# Fitting a minibinder to the helices of HSR1

The site on GTP-binding protein HSR1 from Bacillota posed a mixed chemical problem. Its helices displayed methionine, isoleucine, valine and phenylalanine side chains among several arginines and an aspartate. A binder had to cover the nonpolar surface while leaving the neighbouring charges either paired or in water.

Target sequence: MKEAIVIGRPNVGKTLLTINLAEFLGQRRVEVMFRPRDGAAYTRIYSIAQARADLVAETPHRTRCLQSLVLSVPRGKGVRKVVVTDTTGLCDEIHPSSAVRRAMADTIRSVARAVIILHVVDPLQPLSGVDLDILRFGQTQEGYALVANMMDLPGRAERLPELVRAARPAPVLAVSALKRTGLGEVRAFLRRHL

Starting minibinder, 92 residues: SKKPLPQSKKEEFEQLLDDLRKEEMEKAKFSGLSVDKLIFIFDVKAHRVAIKYVLYLRQENYELTEKDIEDLVQIFLNMLDKYEKEVKELKA

Co-folded model of the target and the binder:
């Protein structure tokens, strides 16, 4: 199974994007692996509505730890599965634990293996040092796309040309996770690289 | 095609983390932060170093075998354990 990662700063909408992408791909449920601070990793199956309610920013902190989702991408008569890992969803609270360290280790593994990188940004936020490191790497990779999220909100469209110029030759995919727009371009990108 | 990852790159990674550990230990000597906070801060900083180093290796077109990946993960985890033990001893 090929591995994709969704990378980005906190609060750029990575989790909602991933869930709504699964819905756009025709999934009615998502399998989510959790790595809690205390205890063994476990898997839960969510309906799309329940995943949005429980896993997005306003839910309890422990449900927002590092998580992986399986997407089923239709291709021809078959389906190609991809594991999508959120690499920056570490908790804001300061609690050292073996579960957090296991999640960090899994993130290192995912970054080392990933053939597809979806780098999510809010166009109004300046690219940080970490974003620039990811972008410089991604500009040399065919499986990298910069995903400009929050395009439904004011001001973002005006910043898109600058972002496209900065990302060249990497593609920039303009989306709104909230309004579910632009996801067809993300699907097309995934199909090309699976 | 990709080139094999030499052992010297794993040693370089370990040295980068060790340099970070020494720097963070010096800060810990004068910090009022709790032991748990000091450990977490190091874990986060070390994780960023690890992610950046893996991206660097991929950009340099090194082949990262499953053994190579597990070796890098183990170097990272060992360094987290080392710092945790040292901070606990410092603040005991």
């Amino acid at each position: 199974m090929k591995e994709a990662i969704v990378i980005g700063r906190p609060n750029v909408g990575k989790t909602l994007l991933t869930i709504n992408l699964a819905e756009f791909l025709g999934q009615r449920r998502v399998e989510v692996m959790f790595r809690p601070r205390d205890g063994a990793a476990y898997t839960r199956i969510y309906s799309i509505a329940q995943a949005r309610a429980d896993l997005v920013a306003e839910t309890p902190h422990r449900t927002r730890c590092l998580q992986s989702l399986v997407l089923s991408v239709p291709r021809g008569k078959g389906v190609r599965k991809v594991v999508v890992t959120d690499t920056t969803g570490l908790c804001d609270e300061i609690h050292p634990s073996s579960a957090v360290r296991r999640a960090m280790a899994d993130t290192i593994r995912s970054v080392a293996r990933a053939v597809i990188i979806l780098h999510v940004v809010d166009p109004l936020q300046p690219l940080s040092g970490v974003d620039l490191d990811i972008l410089r790497f991604g500009q040399t990779q065919e499986g990298y796309a910069l995903v400009a999220n929050m395009m439904d909100l004011p001001g973002r469209a005006e910043r898109l040309p600058e972002l496209v110029r900065a990302a060249r030759p990497a593609p920039v995919l303009a989306v709104s996770a909230l309004k579910r727009t632009g996801l067809g371009e993300v699907r097309a990108f995934l199909r090309r690289h699976l | 095609s990709k080139k094999p990852l030499p052992q010297s790159k794993k040693e370089e990674f370990e040295q980068l983390l060790d340099d970070l550990r020494k720097e963070e230990m010096e800060k810990a000597k004068f910090s009022g932060l709790s032991v748990d906070k000091l450990i977490f801060i190091f874990d986060v900083k070390a994780h960023r170093v690890a992610i950046k180093y893996v991206l660097y290796l991929r950009q340099e077109n090194y082949e990262l075998t499953e053994k190579d990946i597990e070796d890098l993960v183990q170097i990272f985890l060992n360094m987290l354990d080392k710092y945790e033990k040292e901070v606990k001893e410092l603040k005991a």

All structures and binding effects described here were model predictions, and experiments might show something different.

The binder met the target with its second and third helices. Each mutant was made from the best design so far, called the parent, and compared with it. Mutations came in pairs, so the role of either one could only be inferred.

## The edge near target R101

The first mutant was F40H+L80A. In the binder, F40 on helix 2 lay against target I94, and L80 on helix 3 against target R101. Computed binding went up, and both mutations were carried forward in the new parent.

H40 now touched target E93. A80 still reached target R101, which also came against binder F76 and L77, while binder I39 left target P96. Histidine may have suited the acidic loop, or the small alanine may have let the arginine settle along helix 3.

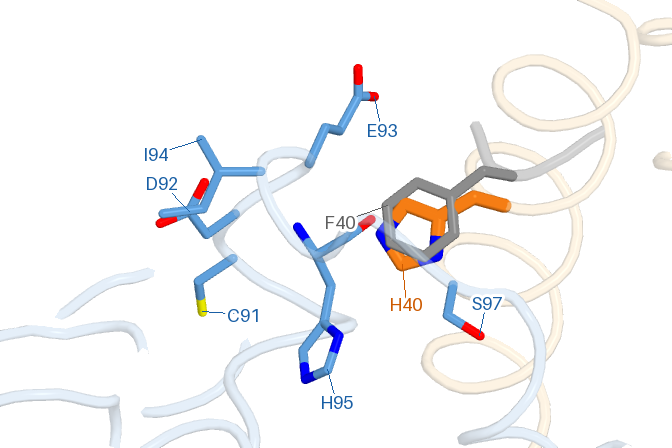
F40H beside target E93 and I94, with the old side chain in gray, the new one in orange and target residues in blue. Only one of the repeated predictions is pictured each time, with dashes for its possible hydrogen bonds; the text follows the consensus of the predictions, so the two can differ.

## Helix 2 across target I108 and F137

A50Y+Q59Y placed tyrosines where binder A50 had touched target I108 and binder Q59 had touched target F137. This mutant was a far poorer predicted binder.

Y50 still met target I108, but Y59 only grazed F137. Binder I51 lost target T107 and I108, and binder H47 also lost T107. A large ring in a space that had held a methyl group plausibly propped the helices apart.

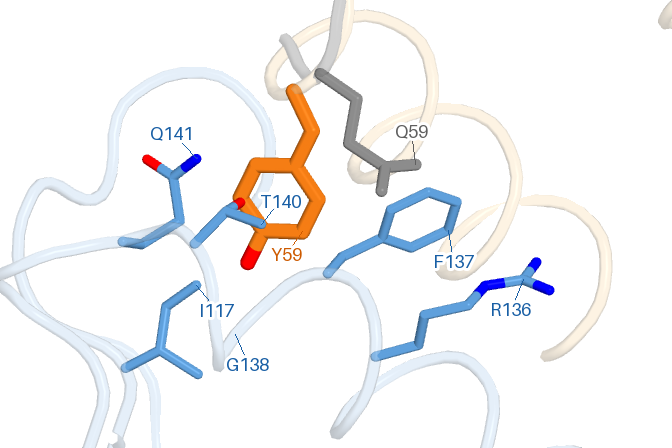
Q59Y near target R136, F137, T140 and Q141.

In L55V+A80P, the replaced leucine had rested among target V111, I134 and F137, and the alanine beside target R101. Computed binding went down sharply.

V55 reached only target F137. P80 stayed against target R101, although binder F76 lost that contact. Valine was probably too short to fill the leucine's space, and proline, lacking a backbone NH, may also have disturbed helix 3.

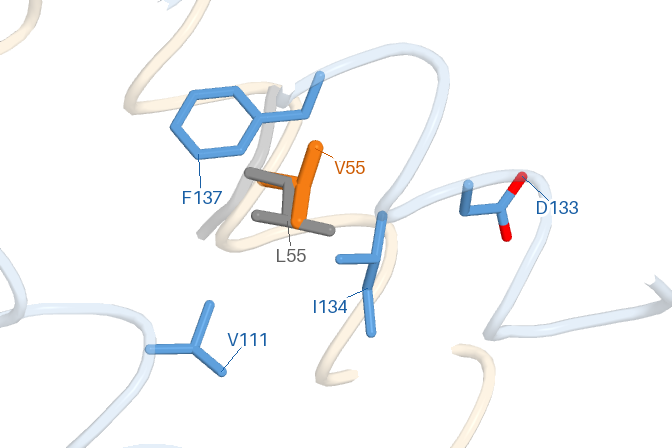
L55V with target V111, D133, I134 and F137.

## The target backbone and the patch beside it

H47Y+R58Y changed residues that hydrogen-bonded to the target's main chain. Binder H47 had bonded to M104 while touching M104, T107 and I108. Binder R58 had bonded to V111 and A114 while touching A112 and F137. The result was a poorer predicted binder.

Y47 kept its target neighbours and added L90, but lost the hydrogen bond. Y58 bonded instead to the backbone of target A112 and made a backbone hydrogen bond with target Q141. The new arrangement apparently did not repay the loss of the original bonds.

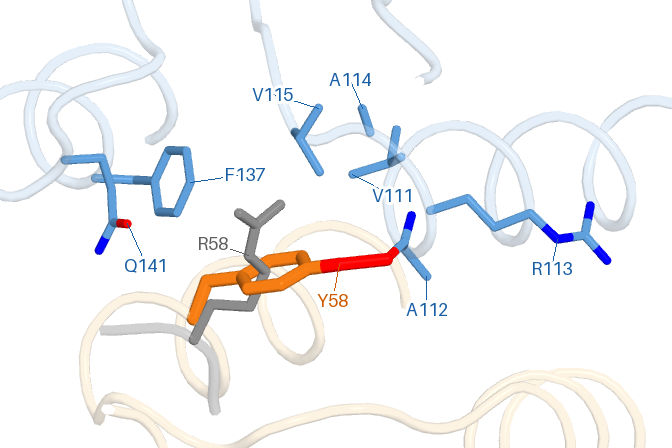
R58Y beside target V111, A112, A114, F137 and Q141.

L55E+E66Q altered the leucine that faced target V111, I134 and F137, along with a helix 3 glutamate that formed a salt bridge with target R113. Computed binding went down by a wide margin.

E55 merely brushed target F137 and T140, and Q66 hardly reached R113. Binder K52 also lost its packing against target D133. A carboxylate was probably a poor match for a nonpolar patch bordered by an aspartate, though the broken salt bridge could have contributed.

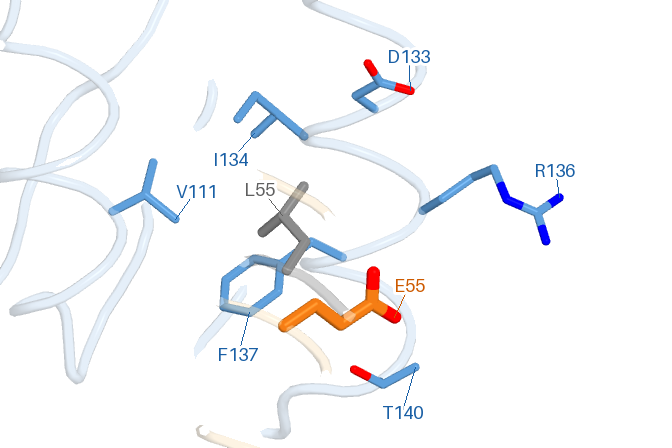
L55E with target V111, D133, I134, F137 and T140.

Next came V44N+R58V. Binder V44 had touched target L90, and binder R58 had bonded to the backbone of target V111 and A114. This mutant was a poorer predicted binder than the parent.

N44 shifted to target D92, and binder H40 gained hydrogen bonds to the backbone of target D92 and I94. V58 retained only target F137. Arginine can donate hydrogen bonds to the free carbonyls at the end of a helix, and valine's inability to do so was a likely cost.

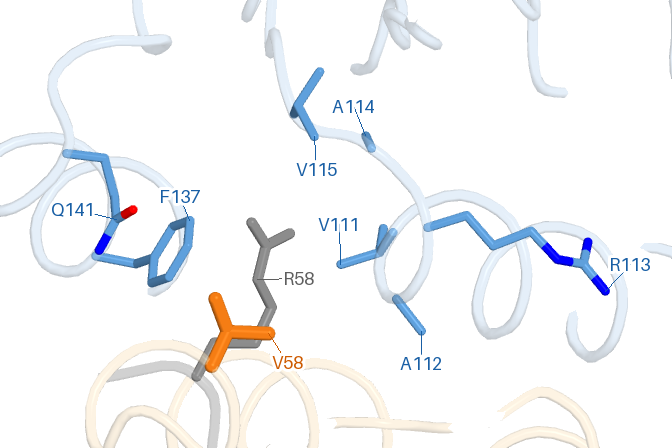
R58V near target V111, A112, A114 and F137.

## The rim around target R113 and V130

K37Q+E66P replaced a lysine that had no lasting contact with the target and the glutamate paired with target R113. Computed binding stayed about level, and the parent was kept.

Neither new residue engaged the target consistently. The salt bridge therefore seemed dispensable, which made L55E the likelier cause of the drop with L55E+E66Q.

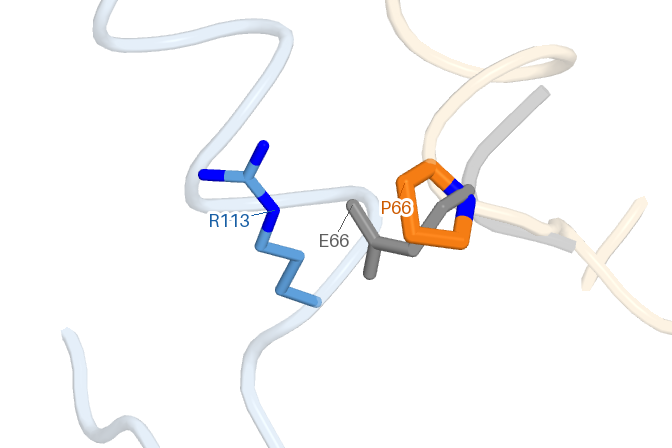
E66P and target R113.

R48Y+A80W put aromatic rings in place of binder R48, which touched target V130, and binder A80, which touched target R101. Computed binding went down.

Y48 remained on target V130, whereas W80 lay against target S97 and M104. The salt bridge from binder D43 to target R101 disappeared, and binder H47 and I51 both left target I108. The bulk of tryptophan may have shifted the binder away from the centre of the site.

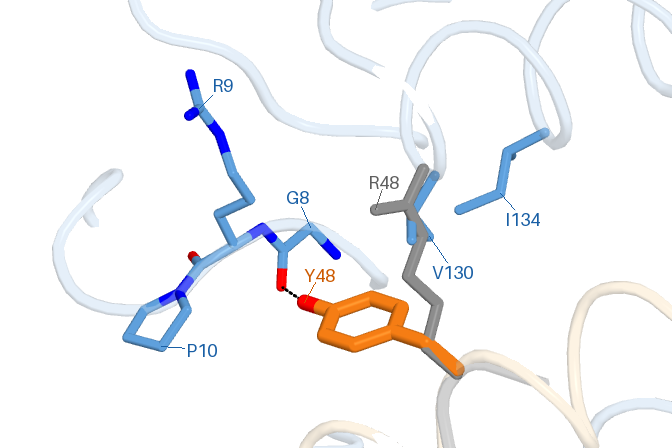
R48Y near target V130 and I134, with the parent laid onto the mutant's pose.

## The target helix from M104 to A112

In V54W+E70W, the original valine had sat against target V111 and A112, and the glutamate had formed a salt bridge with target R109. The mutant was a much poorer predicted binder.

It could not be placed reliably on the target, so no contacts were available to explain the result. Crowding at position 54 was one possibility.

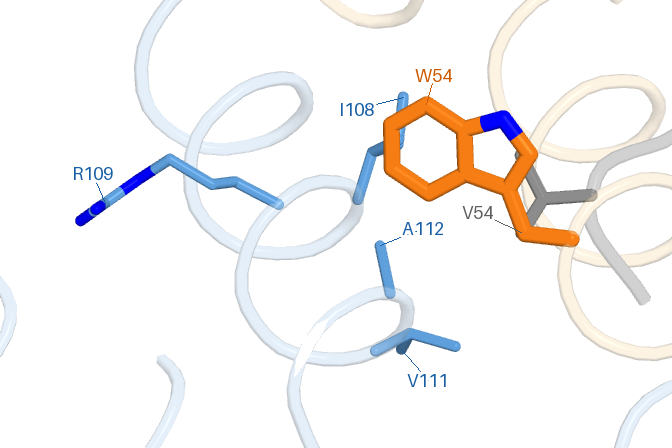
V54W with target I108, R109, V111 and A112.

H47V+R58Y returned to the histidine bonded to the backbone of target M104 and the arginine bonded to that of target V111 and A114. Computed binding went down steeply.

V47 touched target M104 and I108 without a hydrogen bond, and Y58 again bonded to the backbone of target A112. Binder I51 lost target T107 and I108, and binder L55 lost target I134. Since H47Y+R58Y had cost less, valine was poorer than tyrosine at position 47 in this background, perhaps because it covered less surface.

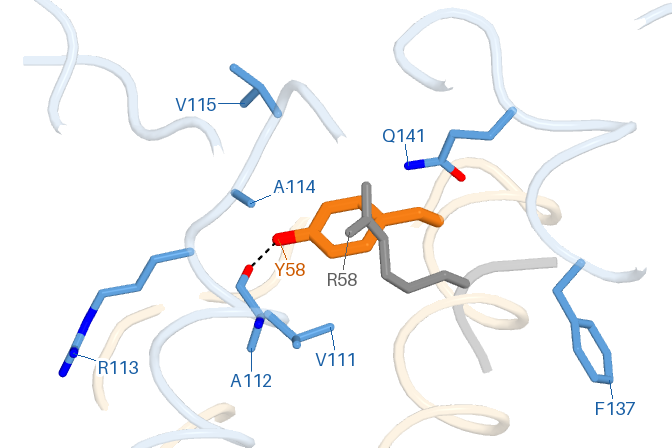
R58Y, here in the mutant carrying H47V, near target V111, A112, A114 and F137.

H47F+Q59P exchanged the same histidine, which lay over target M104, T107 and I108, and the glutamine next to target F137. This gave a poorer predicted binder.

F47 covered the histidine's target neighbours plus L90, but could not hydrogen-bond. P59 touched target Q141, and the adjacent binder R58 lost its bond to target V111. Every replacement of H47 had removed its hydrogen bond, suggesting that the bond mattered, although here proline may also have distorted helix 2.

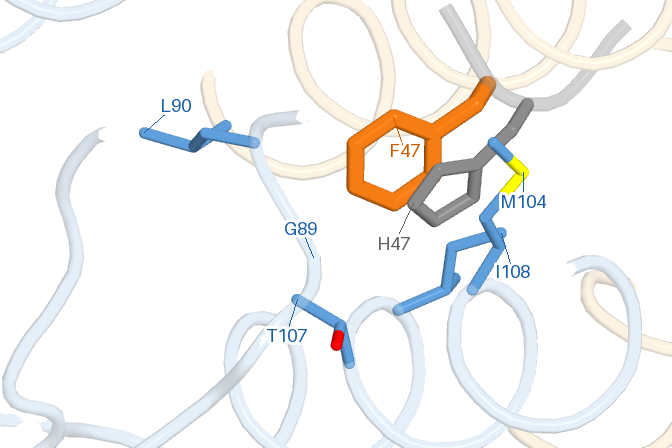
H47F among target L90, M104, T107 and I108.

## The target helix from D133 to F137

L55M+Q59M put methionine in place of the leucine on target V111, I134 and F137 and the glutamine on target F137. The mutant was a better predicted binder and became the parent, with H40 and A80 retained.

M55 lay against target D133, I134 and F137, and M59 against target R136 and F137. Binder R58 gained a hydrogen bond to target Q141. Methionine is long, flexible and sits well against aromatic rings, which may have let the pair fit around the target phenylalanine.

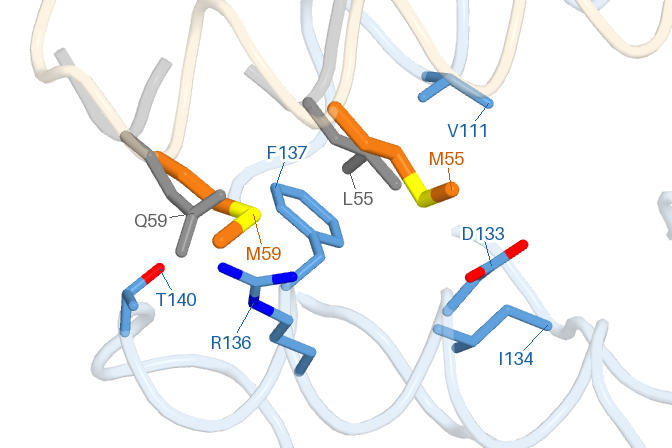
L55M and Q59M with target D133, I134, R136 and F137.

## Target I108 and its surroundings

D43N+V73I was made on this new parent. Binder D43 had paired with target R101 and touched M104, while binder V73 had met target A105, I108 and R109. Computed binding was essentially unchanged, and neither mutation was kept.

N43 hydrogen-bonded to target R101, and I73 had the same neighbours as the valine. A neutral hydrogen bond apparently could stand in for the salt bridge, and there seemed to be room for an extra carbon at position 73.

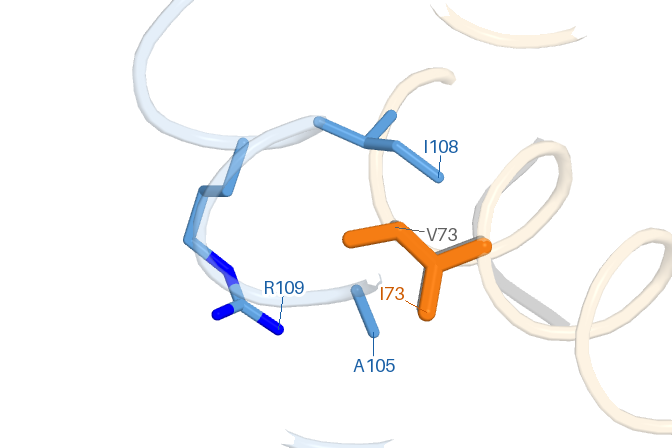
V73I against target A105, I108 and R109.

I51S+E70H replaced an isoleucine in contact with target L90, T107, I108 and V111, and the glutamate paired with target R109. The mutant was about as good a predicted binder as the parent, which stayed in place.

S51 only skimmed target L90, I108 and V111, and H70 had no persistent partner. Binder F76 gained target A105, but the contacts did not explain why the losses cost so little.

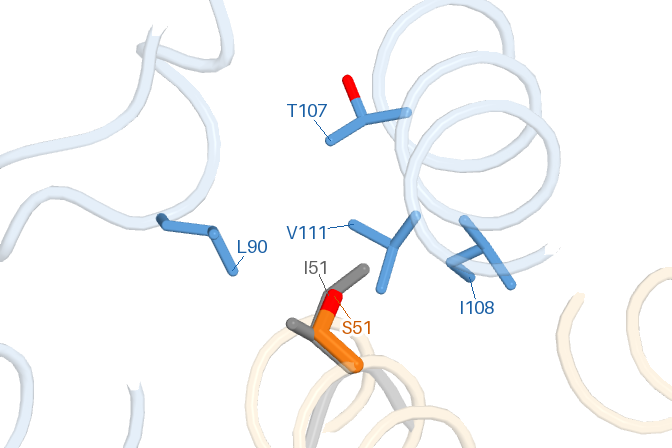
I51S with target L90, T107, I108 and V111.

I51V+M55R changed that same isoleucine and the methionine lying on target D133, I134 and F137. Computed binding went down a long way.

Both new residues touched only target F137. Binder K52 lost its salt bridge to target D133, and binder H47 left target T107. Because serine had been tolerated at position 51, a charged arginine at position 55 was the more likely cause.

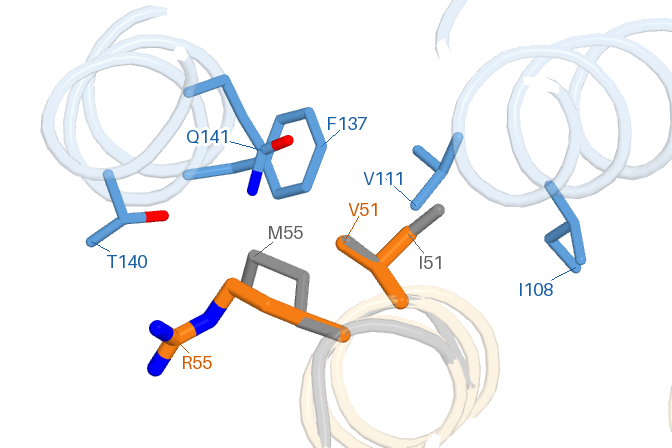
M55R and I51V near target I108, V111 and F137, with the parent laid onto the mutant's pose.

## The whole interface

The best design was F40H+L55M+Q59M+L80A, a far better predicted binder than the start, with a confidently modelled interface.

Final sequence: SKKPLPQSKKEEFEQLLDDLRKEEMEKAKFSGLSVDKLIHIFDVKAHRVAIKYVMYLRMENYELTEKDIEDLVQIFLNMADKYEKEVKELKA

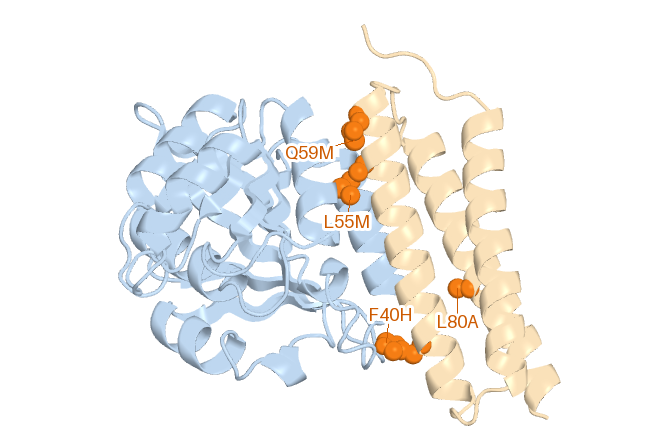
The final complex, with the target in pale blue, the binder in pale orange and side chains that differ from the start as orange spheres.

The predictions favored a nonpolar binder face over target M104, I108, V111 and F137, with compact residues at binder positions 50 and 54 and methionines at 55 and 59. Binder I69, V73, F76 and L77 continued that face along helix 3. They also favored keeping binder H47 and R58, which hydrogen-bonded to the target backbone, and pairing H40 with a small A80 at the edge.

The salt bridges from binder positions 43, 66 and 70 each appeared replaceable, as did the isoleucine at 51. The changes to avoid, judged from paired mutations, were a short or charged side chain at 55, large rings at 50, 54 or 80, proline at 59 or 80, and loss of the hydrogen bonds made by H47 and R58.